Mutations in a nanobody designed against a GIY-YIG nuclease

The target was a GIY-YIG nuclease family protein from Eubacteriales, possibly a single domain of it.

Target sequence: MDKSRKKELQMEYKLRKPDMGVFAISCSGNGKHYVGYAQDLKGKMNGHYFKVSSGFHPNRRMLADWKEYGEQAFEMKVLEQLPYDEKEENKMDYTKELQELQLKWISKLEKAEEL

Starting nanobody, numbered sequentially along the chain: EVQLVESGGGLVQPGGSLRLSCTASGMPARIYDVGWYRQAPGNQRELAATISPDGTTKYADSVKGRFTISRDKNTVYLQMNSLKPEDTAVYYCHLDYLDKSGIFRFYWGQGTQVTVSS

Co-folded model of the target and the binder:
């Protein structure tokens, strides 16, 4: 990605500022929680739904649960939003903070694992 | 019950234009994002464009500058200009929101075919 393209993406992100945080894809059939994170929560959750419903999802354990229990047993829910750092207006990458938040929730929930 | 009615697909030559529309009923426009995902043969479904209740838009890089999404109440339009063969796909209207409990809710349309071919 060239420098001009990177600057365009940074500006679009600052103007839009999607909700970011940690979410779970949960199966009521076995009580499992597959915990993920995203800087664009709704965008990432949509992507996961499309992949798993199409049989292409890289998390093979979740895909197997989907096949066994069906779509009706699954629910996607935001666990916690991560607020943007108001003092660092130019910060674009929150991966470390999101991963820390993800691990917190995995340790907190019964039967939770990384998505 | 949420219902999505799509229209506007078809066959067009490279460089041409199409305008897709999607009408959502059964839910107030102010509470959901709505837009378009597309799926080409052999590929995974990908975002093309969305618009939120406050008018904020999001576009895939591959369509920026060529596609424009707009909303008039419960109807969302996707103006597709300078179409390329690579834009050939089934385009799905998609509506989503987080409910008060934080649960992700979503609905998909049936899809409309867009074919860009000489």
């Amino acid at each position: 990605m060239d420098k001009s393209r990177k600057k365009e993406l940074q500006m679009e992100y600052k103007l839009r500022k999607p909700d970011m945080g940690v979410f779970a894809i949960s199966c009521s059939g076995n009580g499992k929680h597959y915990v993920g994170y995203a800087q664009d929560l709704k965008g990432k959750m949509n992507g996961h739904y499309f992949k798993v419903s199409s049989g292409f999802h890289p998390n093979r354990r979740m895909l197997a649960d989907w096949k066994e229990y069906g779509e009706q047993a699954f629910e996607m829910k935001v666990l916690e939003q991560l607020p943007y750092d108001e003092k660092e207006e130019n910060k674009m990458d929150y991966t470390k903070e999101l991963q820390e938040l993800q691990l917190k929730w995995i340790s907190k929930l019964e039967k939770a694992e990384e998505l | 019950e949420v219902q999505l009615v799509e229209s506007g697909g078809g066959l067009v030559q490279p460089g041409g234009s199409l305008r897709l529309s999607c009408t959502a009923s059964g839910m107030p426009a102010r509470i959901y994002d709505v837009g378009w995902y597309r799926q080409a043969p052999g590929n995974q479904r990908e975002l093309a464009a969305t618009i939120s209740p406050d008018g904020t838009t999001k576009y895939a890089d591959s369509v920026k500058g060529r596609f424009t999404i707009s909303r008039d109440k419960n109807t969302v339009y996707l103006q597709m200009n300078s179409l390329k063969p690579e834009d050939t796909a089934v385009y799905y209207c998609h509506l989503d929101y987080l409910d008060k409990s934080g649960i992700f809710r979503f609905y998909w349309g049936q899809g409309t075919q867009v074919t860009v071919s000489s």

All structures and binding changes described here were predicted by computer, and none was measured in the lab.

The first mutant carried D33S in the binder's CDR1. In predicted binding, it was a step backward from the starting design, which remained the baseline. D33 had formed a salt bridge with K42 on a target helix, and with serine the binder could not be placed reliably. A short, neutral side chain probably could not replace that charge pairing.

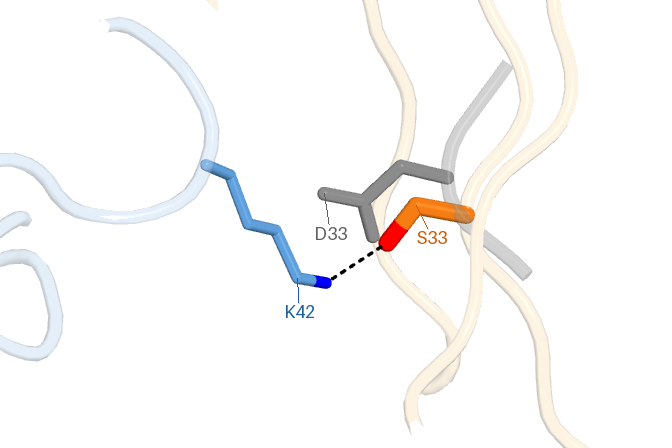
Binder mutation D33S beside target K42, with the old side chain in gray, the new one in orange and target residues in blue. Throughout, dashed lines are the polar contacts of just the one model drawn; the discussion ignores those that don't recur across predictions.

Introduced into CDR3, F106W produced a predicted gain in binding and became the baseline. F106 had rested against target Y49. Tryptophan kept that contact and also reached target E71, packing against it and forming a hydrogen bond, plausibly through the indole NH that phenylalanine lacks. The pose shifted, bringing binder F104 against Y49, while binder R45 and T56 came away from target F50 and R16, respectively.

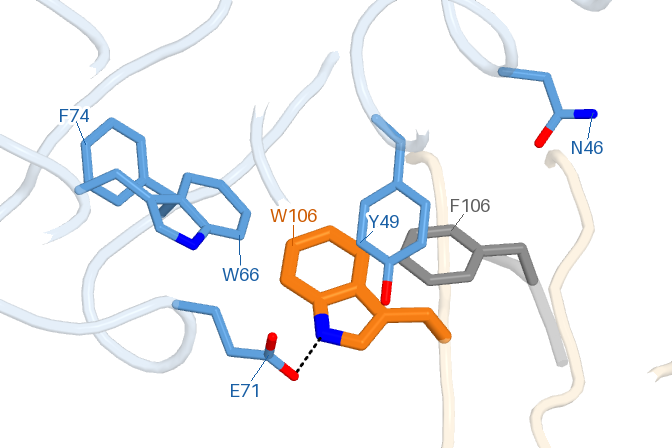
F106W with target N46, Y49, W66, E71 and F74.

The next mutant, F104H in CDR3, was predicted to be strongly destabilizing for binding and was dropped. F104 had lain against target K42, M45, N46, Y49 and M76, with its backbone hydrogen-bonded to that of M76. Histidine gave no dependable pose. Its smaller, more polar ring was probably a poor match for this largely hydrophobic site between helix and strand.

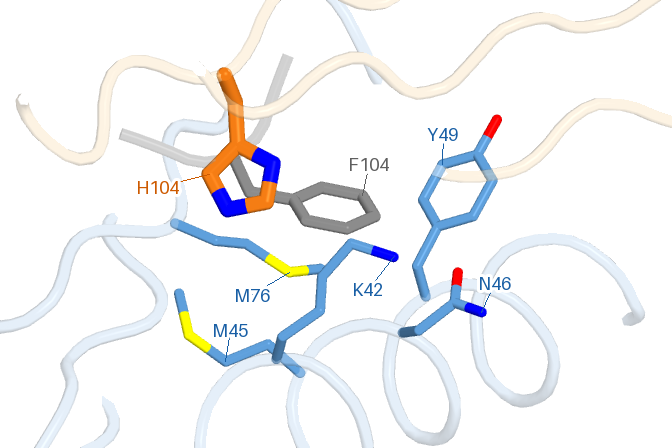
F104H, laid onto the baseline pose, with target K42, M45, N46, Y49 and M76.

Y97D, also in CDR3, was a large step backward in modelled binding and was not kept. Y97 had only grazed target K42, yet the aspartate mutant had no reliable placement. So slight a contact did not explain the loss, although the tyrosine may have supported the loop's shape.

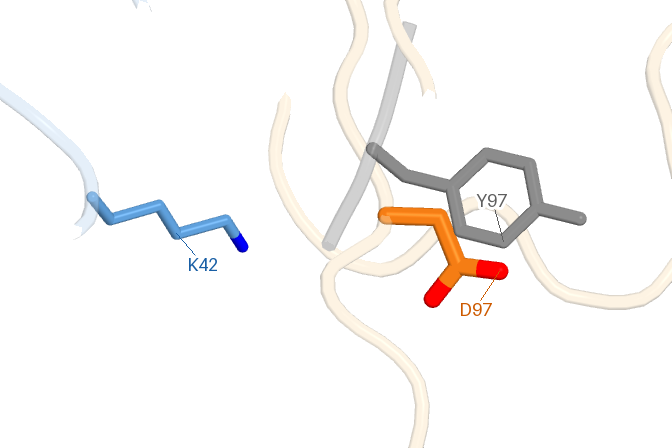
Y97D with target K42.

Introduced into the baseline, W106S produced a large predicted loss in binding and was discarded. Tryptophan had covered target Y49 and E71 and hydrogen-bonded to the latter, whereas serine left the pose uncertain. Together with the earlier phenylalanine, this suggested that the position needed a large ring to span those residues.

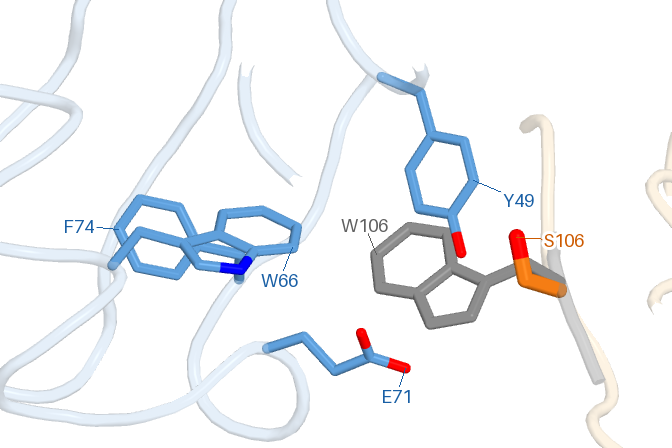
W106S, laid onto the baseline pose, with target Y49, W66, E71 and F74.

A double mutant in CDR3, D96S with S101G, was computed to stabilize binding, and both mutations were carried forward. In the baseline, D96 had formed a salt bridge with target K42, while S96 hydrogen-bonded to target N46 instead. Position 101 only brushed target K77 before and after. Binder W106 gained contact with target M76, while binder I103 left target E75 and binder F104 left K42. Neither mutation could be credited alone, but the salt bridge from position 96 appeared dispensable.

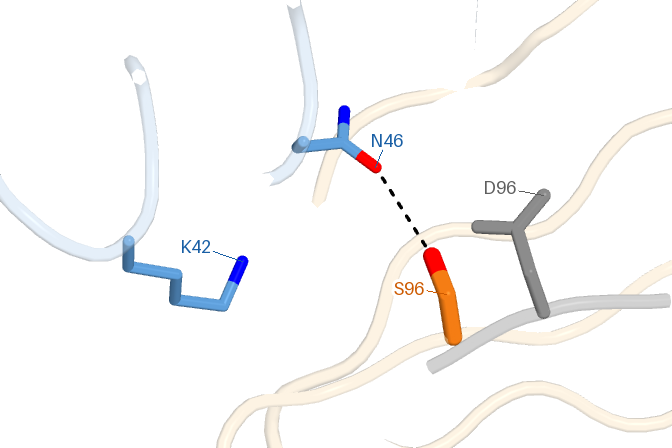
D96S with target K42 and N46.

F104H was then tried on this new baseline. In predicted binding it was again a step backward, though a smaller one, and was left out. This time the histidine could be placed. It kept the backbone bond to target M76, packed on N46, Y49 and M76, and added a hydrogen bond to N46, while binder I103 regained target E75. However, it no longer touched target M45, suggesting that a polar bond did not make up for lost hydrophobic packing.

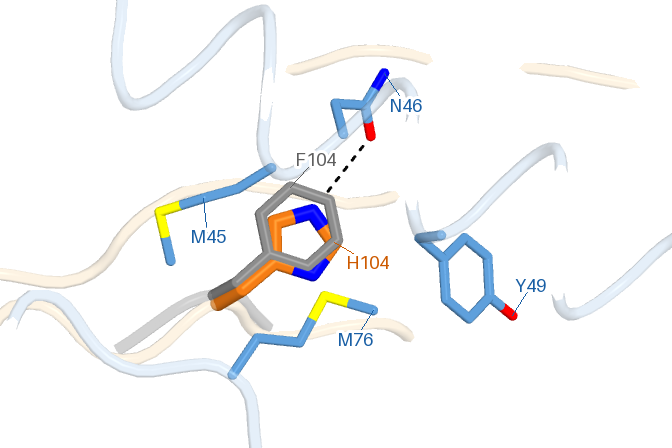
F104H with target M45, N46, Y49 and M76.

Introduced next, S96Y produced a gain in computed binding and joined the baseline. The serine's hydrogen bond to target N46 gave way to a ring lying against both K42 and N46. Binder H94 picked up a hydrogen bond to N46 and binder I103 met target E75, although binder L47 and W106 lost touch with target F50 and M76, respectively. Covering the helix surface here seemed to be worth more than a small polar contact.

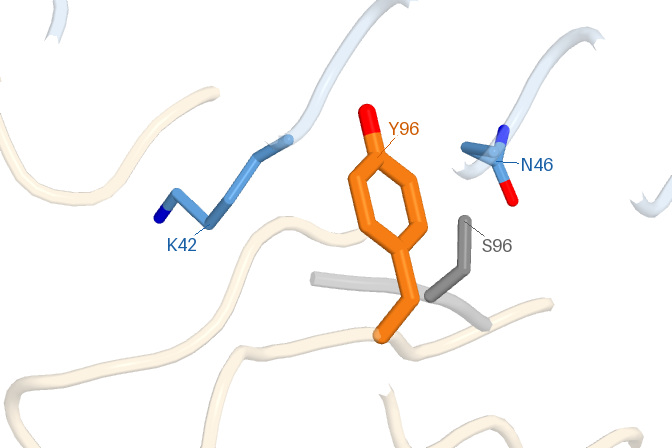
S96Y with target K42 and N46.

The CDR2 mutation P53S was predicted to be stabilizing for binding and was retained. Proline had made only glancing contact with target K42. Serine hydrogen-bonded to it, and binder D33 now packed against the lysine as well. The hydroxyl offered a polar partner that proline could not, though a freer backbone may also have helped.

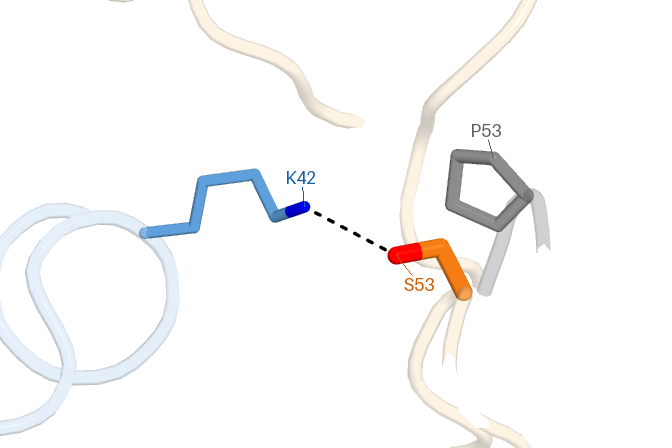
P53S with target K42.

D33E in CDR1 was a large step backward in predicted binding, and aspartate stayed. D33 had both packed against target K42 and paired with its charge, but the glutamate mutant yielded no trustworthy pose. Since the charge was unchanged, the extra length or flexibility was the likely difficulty.

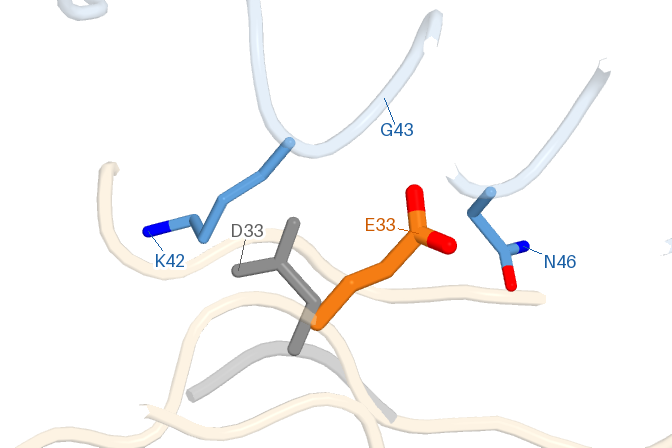
D33E, laid onto the baseline pose, with target K42, G43 and N46.

Introduced into CDR3, L98I produced a modelled gain in binding and was carried forward. Leucine had touched target K42, M45 and V78. Isoleucine kept K42 and V78 and exchanged M45 for L41. The two side chains are equal in size and similarly hydrophobic, so the benefit probably came from shape, with the branch nearer the backbone fitting better between the target's helix and strand.

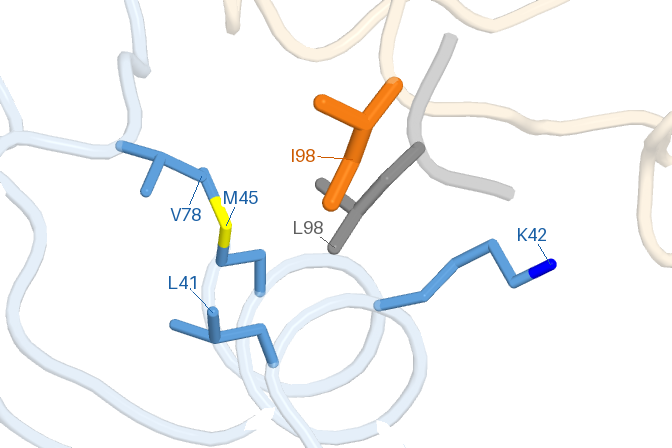
L98I with target L41, K42, M45 and V78.

The CDR2 mutant D54G was predicted to be roughly neutral for binding, and the baseline kept D54. The aspartate had leaned on target R16, whereas glycine only skimmed L15 and R16. Binder T56 also left R16, binder S53 lost its hydrogen bond to target K42, and binder D33 came close to the like charge of target D40. That all this made little difference suggested that the R16 contacts were peripheral, and that the S53 bond was not essential.

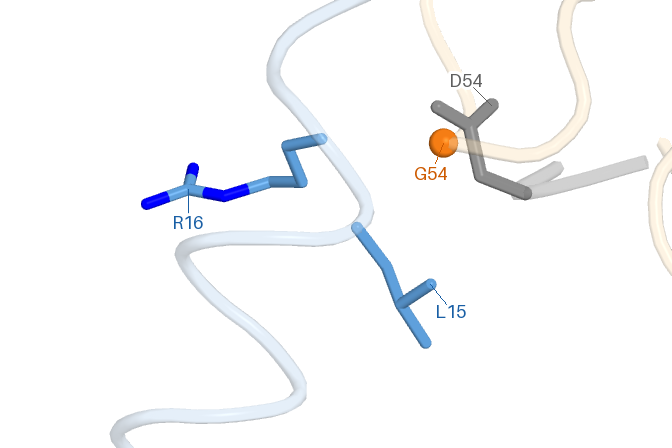
D54G with target L15 and R16.

I98M in CDR3 was a large step backward in computed binding and was set aside. Of the isoleucine's partners on the target, L41, K42 and V78, methionine held only V78. Binder S53 and H94 lost their hydrogen bonds to target K42 and N46, and binder T56 left target R16, though binder W106 gained target M76. A flexible, unbranched chain apparently filled the site less well than a compact, branched one.

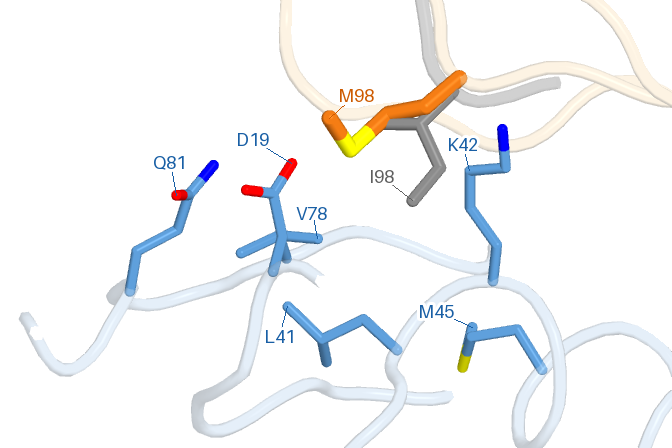
I98M with target D19, L41, K42, M45, V78 and Q81.

Introduced together into CDR3, I103Y and F104V produced a large predicted loss in binding, and neither was kept. Y103 lay on target E75 and K77 just as isoleucine had. V104 preserved the backbone bond to target M76 and the packing on M45 and M76, but fell short of N46 and Y49. Binder W106 traded target E71 for M76, and binder I98 and W108 came off target L41 and F50, respectively. The missing ring at 104 was the likelier cause, but the pair could not be separated.

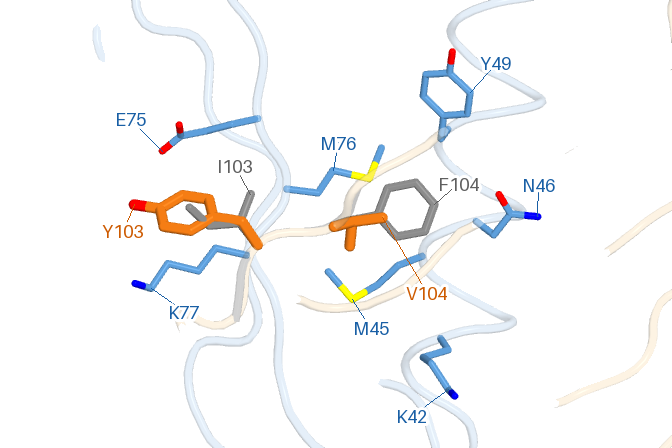
I103Y and F104V with target K42, M45, N46, Y49, E75, M76 and K77.

The CDR1 mutant D33W was computed to destabilize binding strongly and was dropped. Tryptophan packed on target K42 and N46 but could not form the salt bridge. Contacts rearranged widely, with binder Y37, Q44 and S53 losing their links to target N46, F56 and K42, respectively. New hydrogen bonds from binder H94 to target Y49 and binder Y96 to target N46, and packing of binder L47 on target F50, did not compensate. Bulk seemed no substitute for a short acidic side chain.

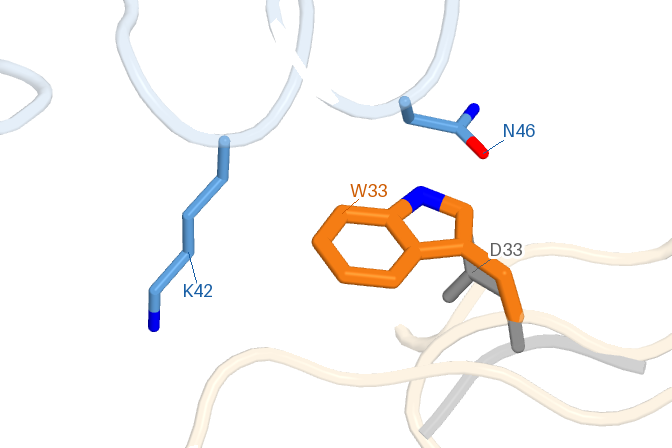
D33W with target K42 and N46, the baseline binder laid onto the mutant's pose.

D33E was tried again, now with I98 in place. In predicted binding it was a step backward, milder than before, and was not adopted. Glutamate reproduced both the packing and the salt bridge with target K42, but binder S53 lost its bond to K42 and binder T56 left target R16. Similar losses had cost little with D54G, so the contacts did not fully explain this result. The longer side chain may have made the same charge pair with poorer geometry.

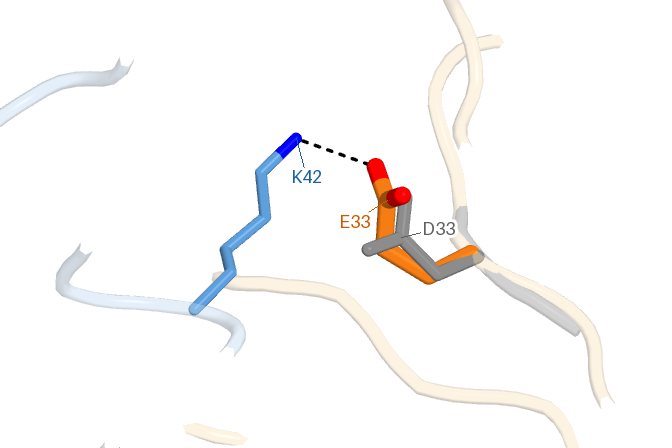
D33E with target K42.

Introduced as a pair, A29I in CDR1 and Y96A in CDR3 produced a large loss in modelled binding, and the baseline stood. Position 29 had no lasting target contact with either residue. Alanine at 96 gave up the tyrosine's packing on target K42 and hardly reached N46. Binder Y37 and H94 both lost their hydrogen bonds to N46, and binder T56 left target R16, while binder L47 gained target F50. Removing the ring was the probable cause, in keeping with S96Y, although an indirect effect of A29I could not be excluded.

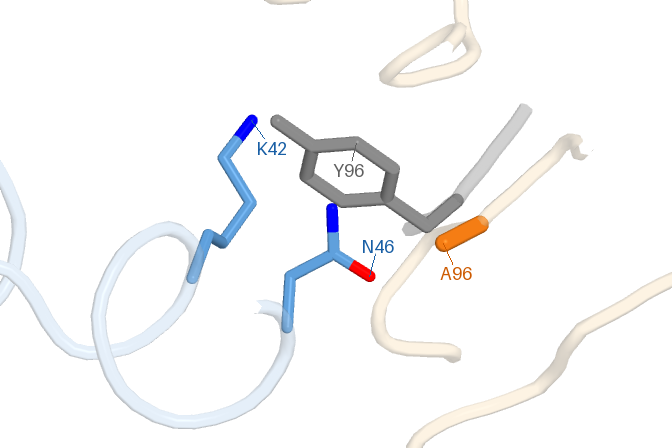
Y96A with target K42 and N46.

The combination of S53T in CDR2 and F104Y in CDR3 was predicted to be destabilizing for binding and was not retained. Threonine lost the serine's hydrogen bond to target K42 and made no consistent contact. Y104 kept all the phenylalanine's contacts and added a hydrogen bond to target N46, while binder W108 came off target F50. Either mutation could have been responsible, but as with histidine, a polar bond from position 104 came with no overall benefit.

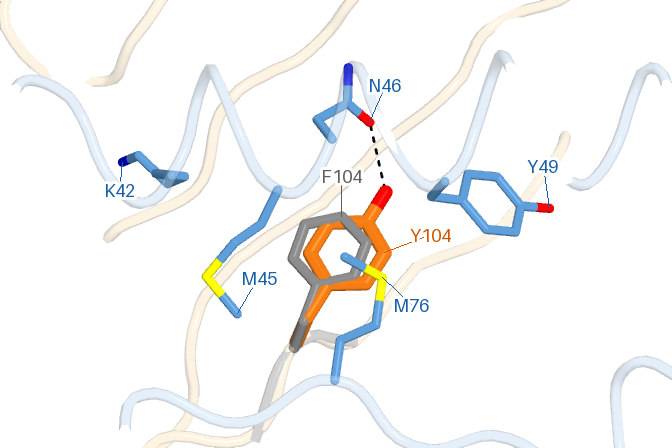
F104Y with target K42, M45, N46, Y49 and M76.

I98W in CDR3 was a large step backward in predicted binding and was discarded. Tryptophan touched target L41, K42 and V78 as isoleucine had, and also reached D19 and M45. Meanwhile, binder S53 and T56 lost their contacts with target K42 and R16, respectively. The wider footprint did not help, perhaps because the rigid ring was too large to settle into a site suited to a compact side chain.

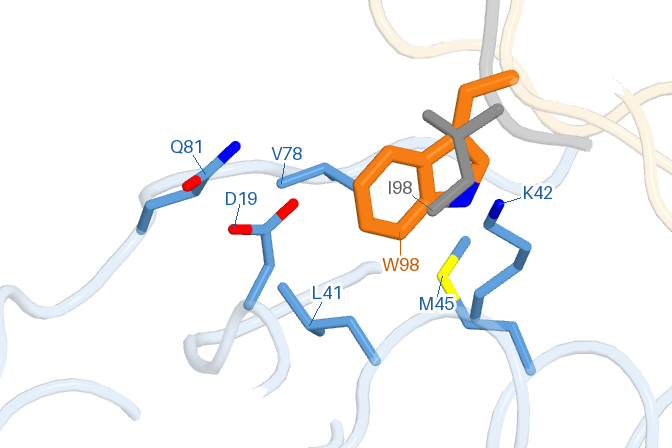
I98W with target D19, L41, K42, M45, V78 and Q81.

The best design overall was the baseline reached with L98I, which differed from the start by P53S, D96Y, L98I, S101G and F106W. It was predicted to bind far better than the starting nanobody, and its modelled interface was confident.

Final sequence: EVQLVESGGGLVQPGGSLRLSCTASGMPARIYDVGWYRQAPGNQRELAATISSDGTTKYADSVKGRFTISRDKNTVYLQMNSLKPEDTAVYYCHLYYIDKGGIFRWYWGQGTQVTVSS

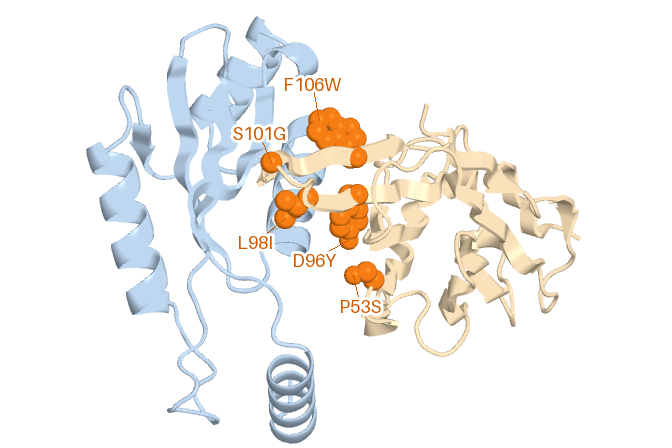
The whole final complex, with the target in pale blue, the binder in pale orange and side chains that differ from the start as orange spheres.

The predictions favored a binder that covered the target helix from L41 to F50 and paired with the neighboring strand through backbone hydrogen bonds, from binder G102 to target V78 and binder F104 to target M76. Within CDR3, they favored tyrosine at 96 over target K42 and N46, a compact branched isoleucine at 98 against L41 and V78, phenylalanine at 104 against M45, Y49 and M76, and tryptophan at 106 across Y49 and E71. Target K42 was best served by aspartate at binder position 33, with serine at 53 in support. Binder Y37 and H94 hydrogen-bonded to target N46 and binder W108 lay on target Y49 and F50, but those positions were never varied. Contacts with target R16 appeared to matter little.

The predictions argued against replacing D33, even with glutamate, against methionine or tryptophan at 98, and against a smaller or more polar residue at 104. They also disfavored small side chains at 96 and 106, and aspartate in place of Y97 despite its slight contact. Throughout, side chains of fitting size and shape tended to fare better in the models than those that merely added a contact.